# Editing a minibinder against an HTH psq-type domain protein

The target was an HTH psq-type domain-containing protein from Desulfocurvibacter africanus, possibly represented by just one domain.

Target sequence: MSGLKERQAQAVWGVAMPDWVQALAREVDAGRSQASLARALGYCAATISQVLANKYPGNLARMEIRVRAVIMSSRVDCPELGEITGLECLDQQRRPFSSASGRAVRLWRACQACERNLQNKEGGA

Starting binder: LSARARREFDRLLRVELVLDGMEERLHDAEQAGSPAAARLRRDYRRVKRTHERDMVRWLDAVA

Co-folded model of the target and the binder:
């Protein structure tokens, strides 16, 4: 039996409901605090409600990546860092340039050119 | 969904956003060990119970 939040999301999203939205709804139905979930995702609880209601005006692609990393435990193969979590990838994407070492410079350059970097998707999406 | 159903859902969503704010305040009070946590929890549960009843009713009507 689907929980209330999942039913609610299905009603407003219809056939377009993504798997990551369903996963998010199921976490809420499992009794997880929306405040706790929002903090883990880097959002506020109101944003969670807006996504589940299919009324979030912001970047759904960015939210999808955070939900997959935090809720669905997704991992990525970074060419410089190896297998890391999606959250580690997002954190690396936000780091400013550092000339502390040749390795740090290579990592920053690789990340700025990477297909997974959301700055590249925002520009190309 | 009909236009009426969408308008009714929008009202319910506004209540849900109020509940989100209450939940955040409750979470903060619980983390801080505040004596206000018990009252906030009671208020949150009361509003949430009514909202869930209304949302179930809406879901049944659009099924």
């Amino acid at each position: 039996m689907s929980g209330l939040k999942e039913r609610q999301a299905q009603a407003v999203w219809g056939v377009a409901m993504p798997d990551w939205v369903q996963a998010l709804a199921r976490e809420v139905d499992a009794g997880r605090s929306q405040a706790s979930l929002a903090r883990a995702l880097g959002y506020c609880a109101a944003t969670i409600s807006q996504v589940l209601a299919n009324k979030y005006p912001g970047n759904l692609a960015r939210m999808e990546i955070r939900v997959r990393a935090v809720i669905m435990s997704s991992r990525v193969d970074c060419p410089e860092l190896g297998e890391i979590t999606g959250l580690e990838c997002l954190d690396q994407q936000r780091r400013p340039f550092s000339s502390a070492s040749g390795r740090a410079v290579r990592l920053w350059r690789a990340c700025q050119a990477c297909e997974r970097n959301l700055q590249n998707k925002e520009g190309g999406a | 969904l009909s236009a009426r159903a969408r308008r009714e859902f929008d009202r319910l969503l506004r209540v849900e956003l109020v509940l989100d704010g209450m939940e955040e305040r409750l979470h903060d009070a619980e983390q801080a060990g505040s004596p206000a946590a018990a009252r906030l929890r009671r208020d949150y549960r009361r509003v949430k119970r009514t909202h869930e009843r209304d949302m179930v009713r809406w879901l049944d009507a659009v099924a």

Every structure and outcome described here was computed, not measured.

## 1. Mutant E16R

In the binder's first helix, E16 formed a salt bridge with target K5 and a hydrogen bond with target Q8. Replacing it with arginine was predicted to be severely damaging. The mutant had no reliable docked arrangement, so its contacts could not be read. Arginine probably placed a positive charge where K5 favored a hydrogen-bond acceptor.

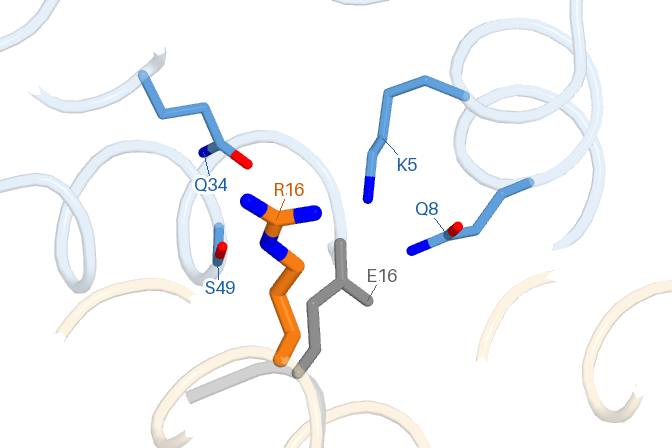
E16R overlaid on the earlier pose near target K5, Q8, Q34 and S49, with the old side chain gray, the new one orange and target residues blue. These views use one predicted model apiece and draw its polar contacts as dashes; the text follows the consensus of the predictions, so the two can differ.

## 2. Mutant Q31R

Binder Q31, farther along the first helix, had no lasting contact with the target. Arginine was predicted to be tolerated, and the starting design remained the running best. R31 found no steady partner either, so its charge probably lay too far from the interface to matter.

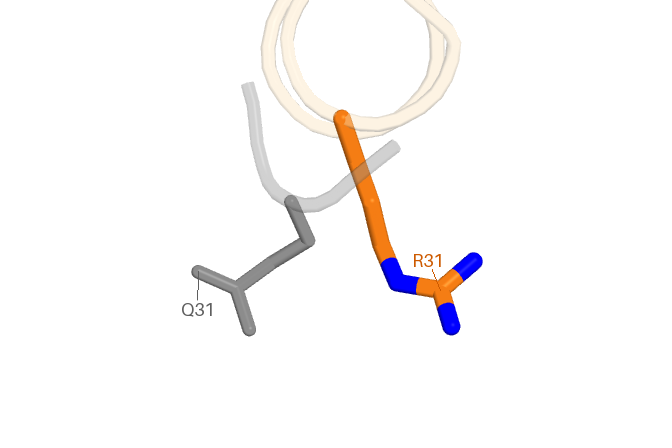
Q31R, with no target residue near enough to draw.

## 3. Mutant L1E

L1, at the binder's nonhelical N-terminus, only grazed target A11 and V12. With glutamate there, the modelled interaction got weaker. E1 kept no steady contact, although binder F9 gained packing against target K55 and binder W58 against V12. A charged side chain may have been a poor neighbor for this small nonpolar patch.

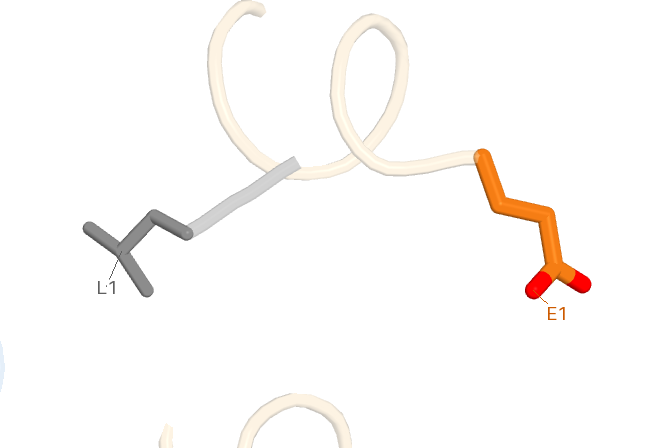
L1E with the old binder overlaid on the new pose and no target residue within drawing range.

## 4. Mutant E16V

This edit put valine in place of binder E16, the partner of target K5 and Q8. The modelled interaction got much weaker, and no trustworthy pose emerged. Valine is short, cannot hydrogen-bond through its side chain and is less comfortable in helices, any of which could have contributed.

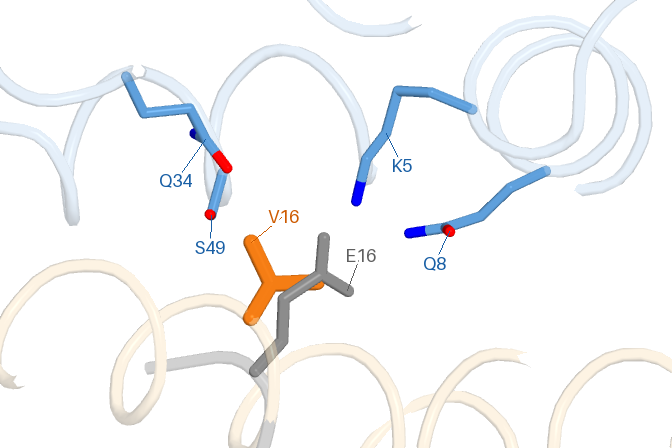
E16V overlaid on the earlier pose near target K5, Q8, Q34 and S49.

## 5. Mutant D20F

D20, in the binder's first helix, rested against target A45 and hydrogen-bonded to target S49. Phenylalanine was predicted to be tolerated but was not kept. Its ring lay against target Q34, A45, A46 and S49, while binder E16 picked up a hydrogen bond to S49 and binder F9 reached target K55. These gains plausibly offset the lost aspartate hydrogen bond.

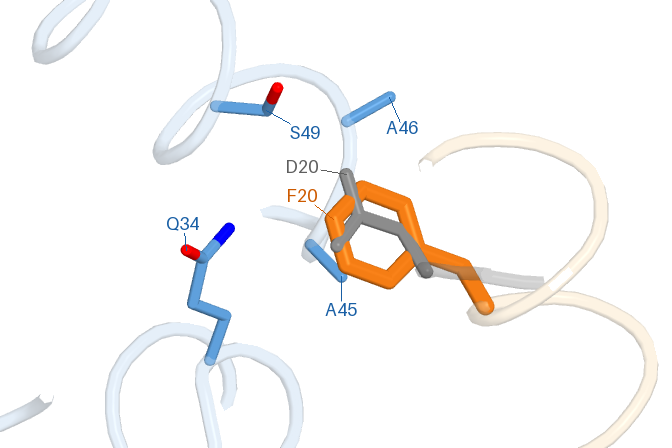
D20F beside target Q34, A45, A46 and S49.

## 6. Mutant F9Y

The ring of F9, in the binder's first helix, sat against target Q8, V12 and A53. Adding a hydroxyl to make tyrosine was predicted to be damaging. Y9 held on to V12 and A53 but lost Q8. The hydroxyl had no evident partner and may have shifted the ring within a largely nonpolar site.

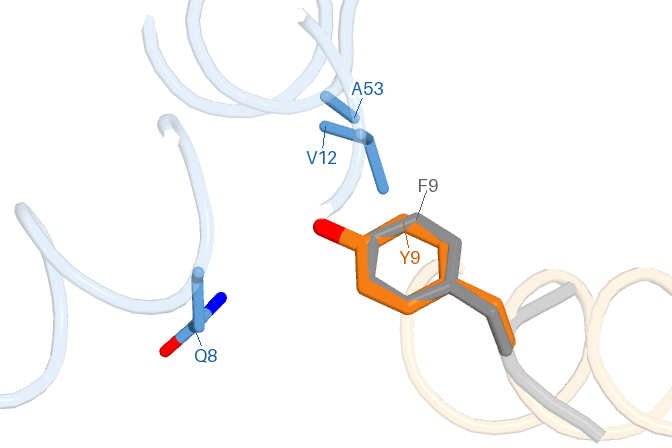
F9Y beside target Q8, V12 and A53.

## 7. Mutant F9R

Here arginine replaced the binder ring that lay against target Q8, V12 and A53. The modelled interaction became far weaker. R9 packed only against V12 and brought its positive charge close to target K55. Binder D10 lost its salt bridge to K55 and binder L59 lost target Q8, though binder W58 gained V12. Repulsion probably compounded the loss of aromatic packing.

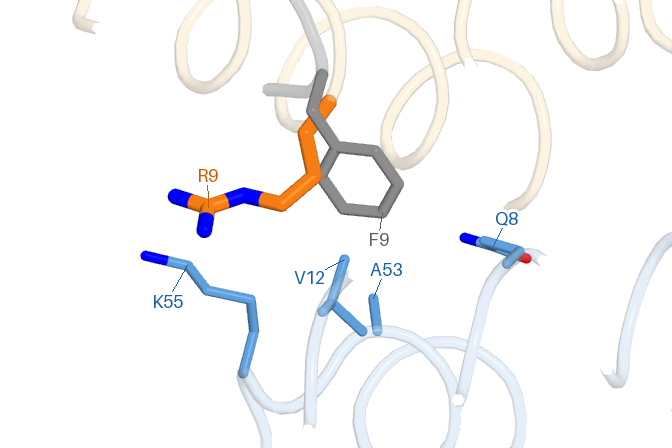
F9R beside target Q8, V12, A53 and K55.

## 8. Mutant L59Y

In the binder's second helix, L59 nestled against target R7 and Q8. Tyrosine was predicted to be highly damaging. Y59 retained only R7, and neighboring binder D60 lost its salt bridge to that arginine. New contacts from binder E16 to target S49 and binder E23 to target A35 did not compensate. The ring was probably too bulky for the space leucine had filled.

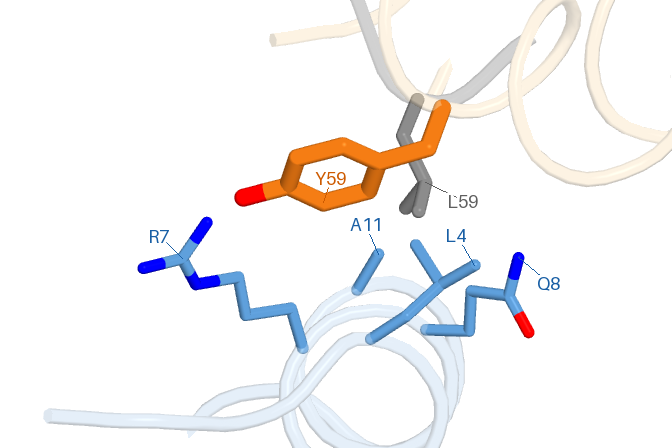
L59Y beside target L4, R7, Q8 and A11.

## 9. Mutant D10Q

D10, in the binder's first helix, formed a salt bridge with K55 in a target loop. On changing it to glutamine, the modelled interaction weakened sharply. Q10 merely brushed the lysine, suggesting that a neutral amide could not stand in for the carboxylate at this position.

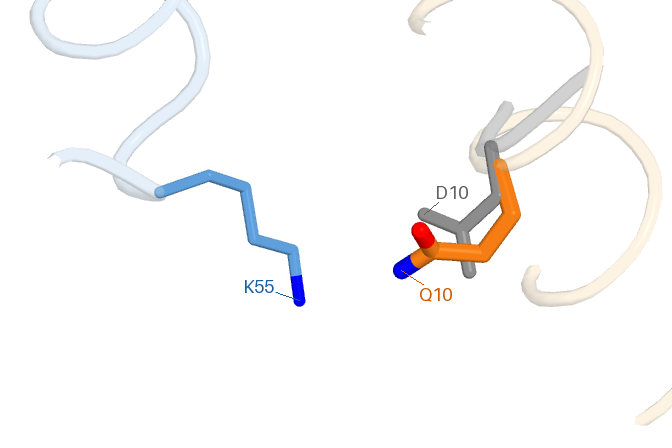
D10Q beside target K55.

## 10. Mutant E24K

E24, in the binder's first helix, lay against target A45 and hydrogen-bonded to its backbone. Reversing the charge with lysine was predicted to be very damaging. K24 made no persistent target contact. A carboxylate can accept a hydrogen bond from a backbone NH and lysine cannot, which probably accounted for part of the loss.

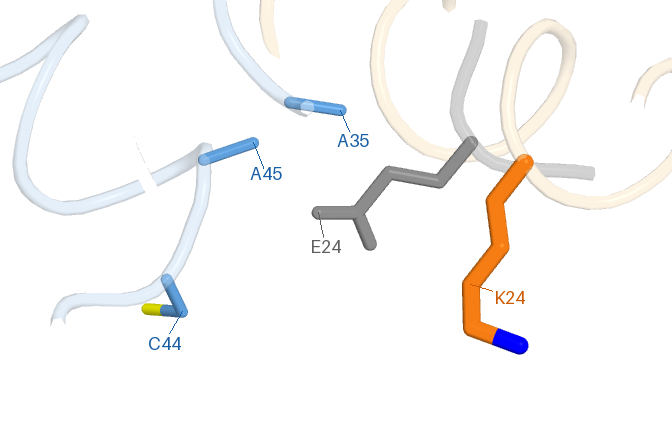
E24K near target A35, C44 and A45.

## 11. Mutant L13Y

L13, in the binder's first helix, leaned on target A53 and K55. Tyrosine was predicted to be tolerated, leaving the running best unchanged. Y13 kept those contacts and extended to target S49 and Q50, while binder F9 gained K55. The site evidently had room for a ring, although the cost of placing a hydroxyl there may have cancelled the extra packing.

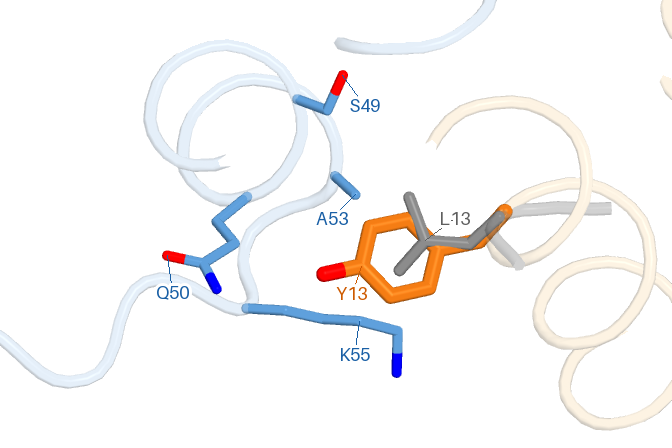
L13Y beside target S49, Q50, A53 and K55.

## 12. Mutant V56D

V56, in the binder's second helix, made a nonpolar contact with target L4. With aspartate, the modelled interaction stayed about the same, and the edit was not retained. D56 gave up L4 for a salt bridge to target R7, and binder E23 gained target A35. The exchange of packing for charge pairing appeared roughly even.

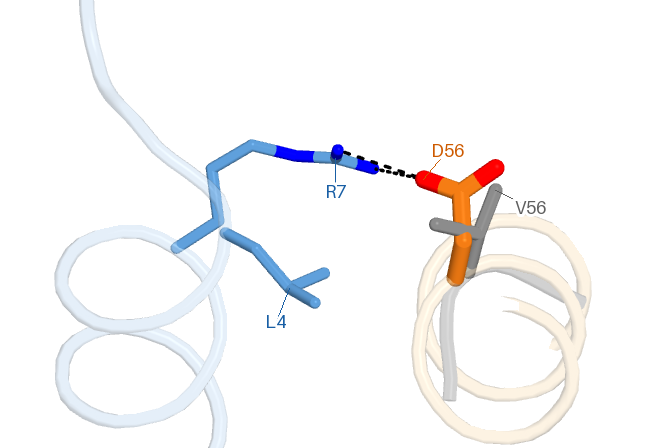
V56D beside target L4 and R7.

## 13. Mutant D20E

This edit lengthened binder D20, which touched target A45 and S49, by a methylene group. It was predicted to be strongly damaging. E20 still lay against A45 but hydrogen-bonded to target Q34 instead of S49, which binder E16 took over. Since phenylalanine had fitted, size alone was an unlikely cause. The longer reach may have misplaced the charge.

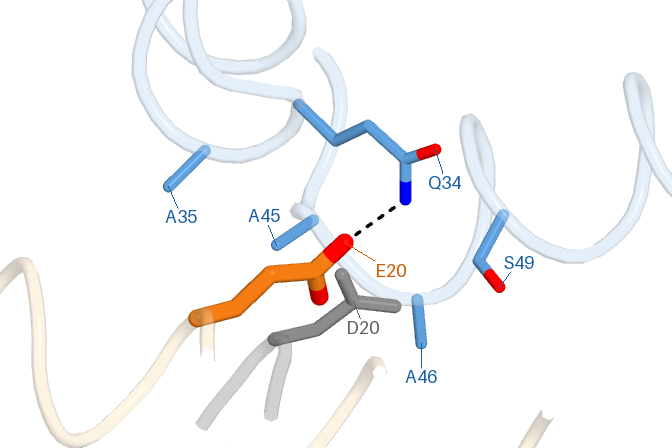
D20E beside target Q34, A35, A45, A46 and S49.

## 14. Mutant L1M

Methionine replaced binder L1, which lightly touched target A11 and V12. The modelled interaction got stronger, and this mutant became the running best. M1 only skimmed A11, while binder E23 gained packing against target A35. A flexible nonpolar residue may have suited the terminus, but these sparse contacts did not explain the gain.

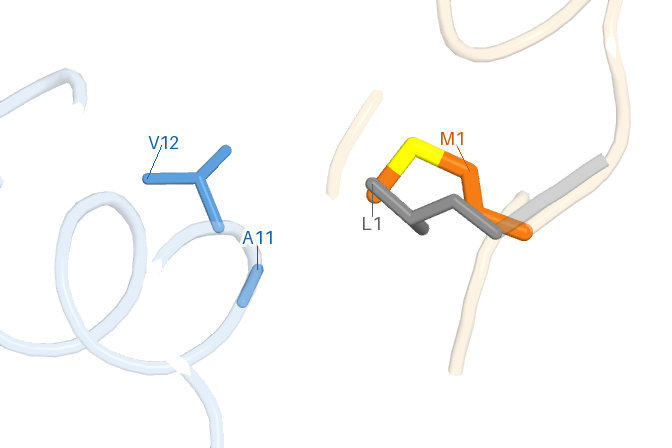
L1M near target A11 and V12.

## 15. Mutant D20E on the L1M design

With M1 in place, binder D20 still touched target A45 and hydrogen-bonded to target S49. Glutamate was predicted to be damaging here too, though less severely. E20 kept A45 and hydrogen-bonded to target Q34 and the backbone of A46. Binder F9 gained target K55 and binder E16 gained a hydrogen bond to S49. However, E16 lost its bond to target Q8, binder E24 its bond to the A45 backbone, and binder L13 its packing on S49. The longer acid seemed to unsettle its neighbors.

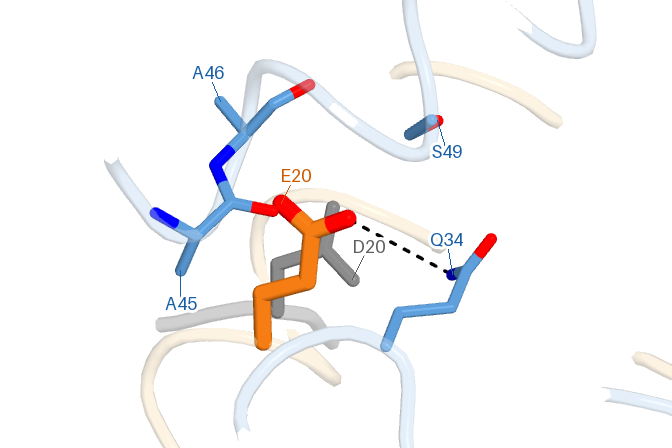
D20E in the L1M design beside target Q34, A45, A46 and S49.

## 16. Mutant E16Q

In the running best, binder E16 paired with target K5, hydrogen-bonded to Q8 and touched S49. Glutamine was predicted to be advantageous and joined L1M in the new running best.

Q16 made only a hydrogen bond to K5, and binder L13 lost S49. Farther along, binder E23 packed against target Q34 and hydrogen-bonded to its backbone, and binder H27 reached target A35. The salt bridge therefore seemed dispensable. Unlike arginine or valine, glutamine could still accept a hydrogen bond from K5, and it may have let the helix settle more favorably.

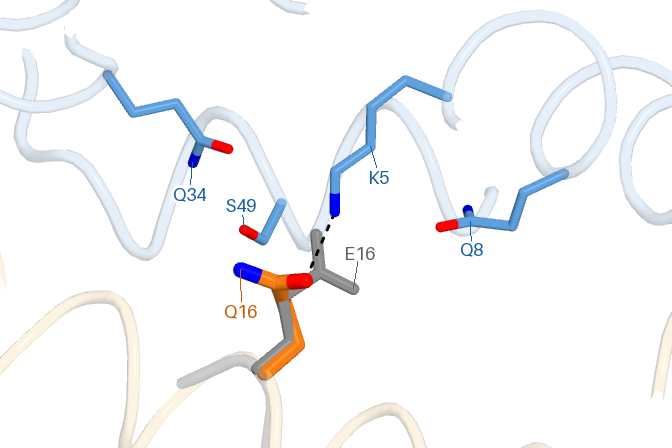
E16Q near target K5, Q8, Q34 and S49.

## 17. Mutant L13I

Binder L13, resting against target A53 and K55, was changed to its isomer isoleucine. The modelled interaction got much weaker. I13 retained only A53. Binder D20 lost its hydrogen bond to target Q34 and its packing on A46, and binder E23 lost the Q34 backbone. Binder Q16 gained packing on Q34 and E23 a salt bridge to target R39, without making up the difference. Branching close to the backbone probably shortened the side chain's reach and shifted the helix.

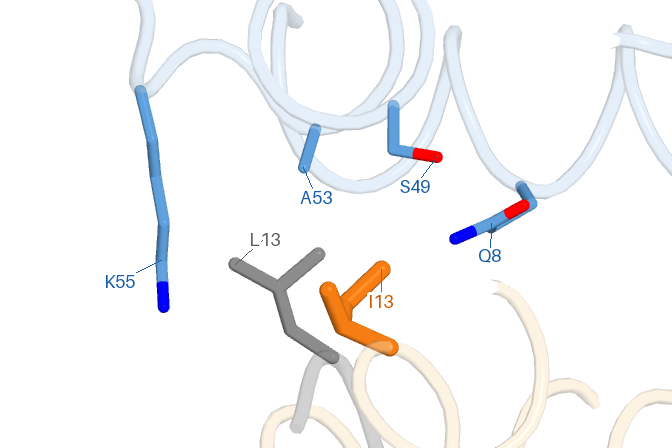
L13I near target Q8, S49, A53 and K55.

## 18. Mutant L13F

Phenylalanine replaced the same binder leucine beside target A53 and K55. This edit was predicted to be advantageous and was carried forward. F13 spread across target S49, Q50, A53 and K55, and binder H27 gained a hydrogen bond to target R39. The ring covered the same surface as tyrosine had, perhaps without the cost of a hydroxyl, although the intervening L1M and E16Q edits clouded that comparison.

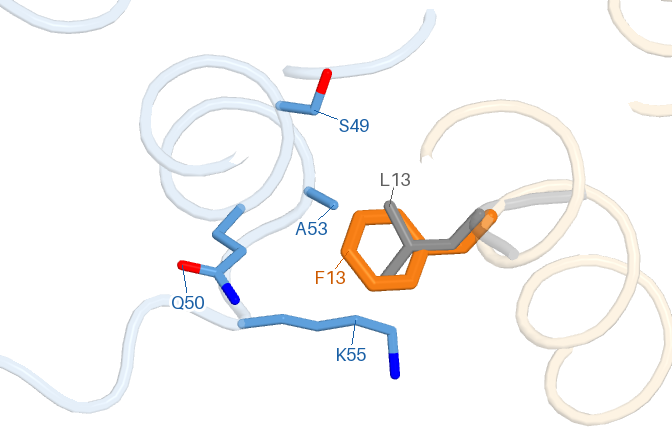
L13F beside target S49, Q50, A53 and K55.

## What the predictions favored

The best design overall carried L1M, L13F and E16Q. Its modelled interaction was far stronger than that of the starting binder, and its interface was predicted with confidence.

Final binder: MSARARREFDRLFRVQLVLDGMEERLHDAEQAGSPAAARLRRDYRRVKRTHERDMVRWLDAVA

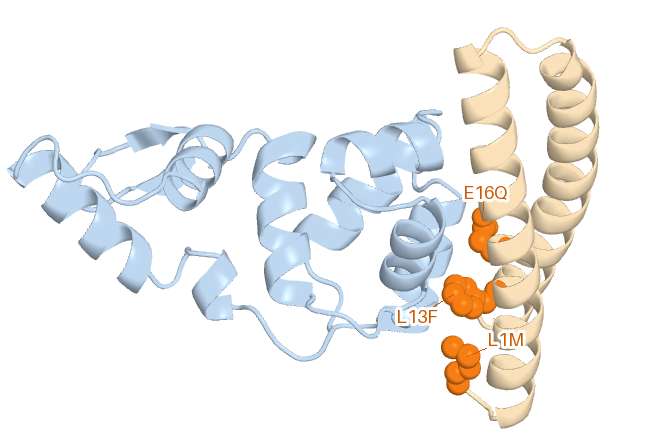
The final complex, with the target pale blue, the binder pale orange and the changed side chains as orange spheres.

The predictions favored nonpolar packing early in the binder's first helix: phenylalanine at 9 against target Q8, V12, A53 and K55, phenylalanine at 13 over S49, Q50, A53 and K55, and methionine at 1 beside V12. They also favored an acid at binder position 10 for target K55 and a neutral hydrogen-bond acceptor at 16 for target K5.

Farther along, aspartate at 20 bonded to target Q34 and S49, and phenylalanine had been an even substitute in the starting design. Glutamate at 24 engaged the target's A45 backbone and R39. Binder L17, E23, H27 and D28 also contributed contacts but were never varied.

The second helix covered target L4, R7, Q8 and A11 with binder E52, M55, V56, W58, L59 and D60. Here the predictions favored keeping leucine at 59 and accepted either valine or aspartate at 56.

They argued against positive charge at binder positions 9, 16 and 24, beta-branched residues at 13 and 16, tyrosine at 9 and 59, glutamate at 1 and 20, and glutamine in place of the acid at 10.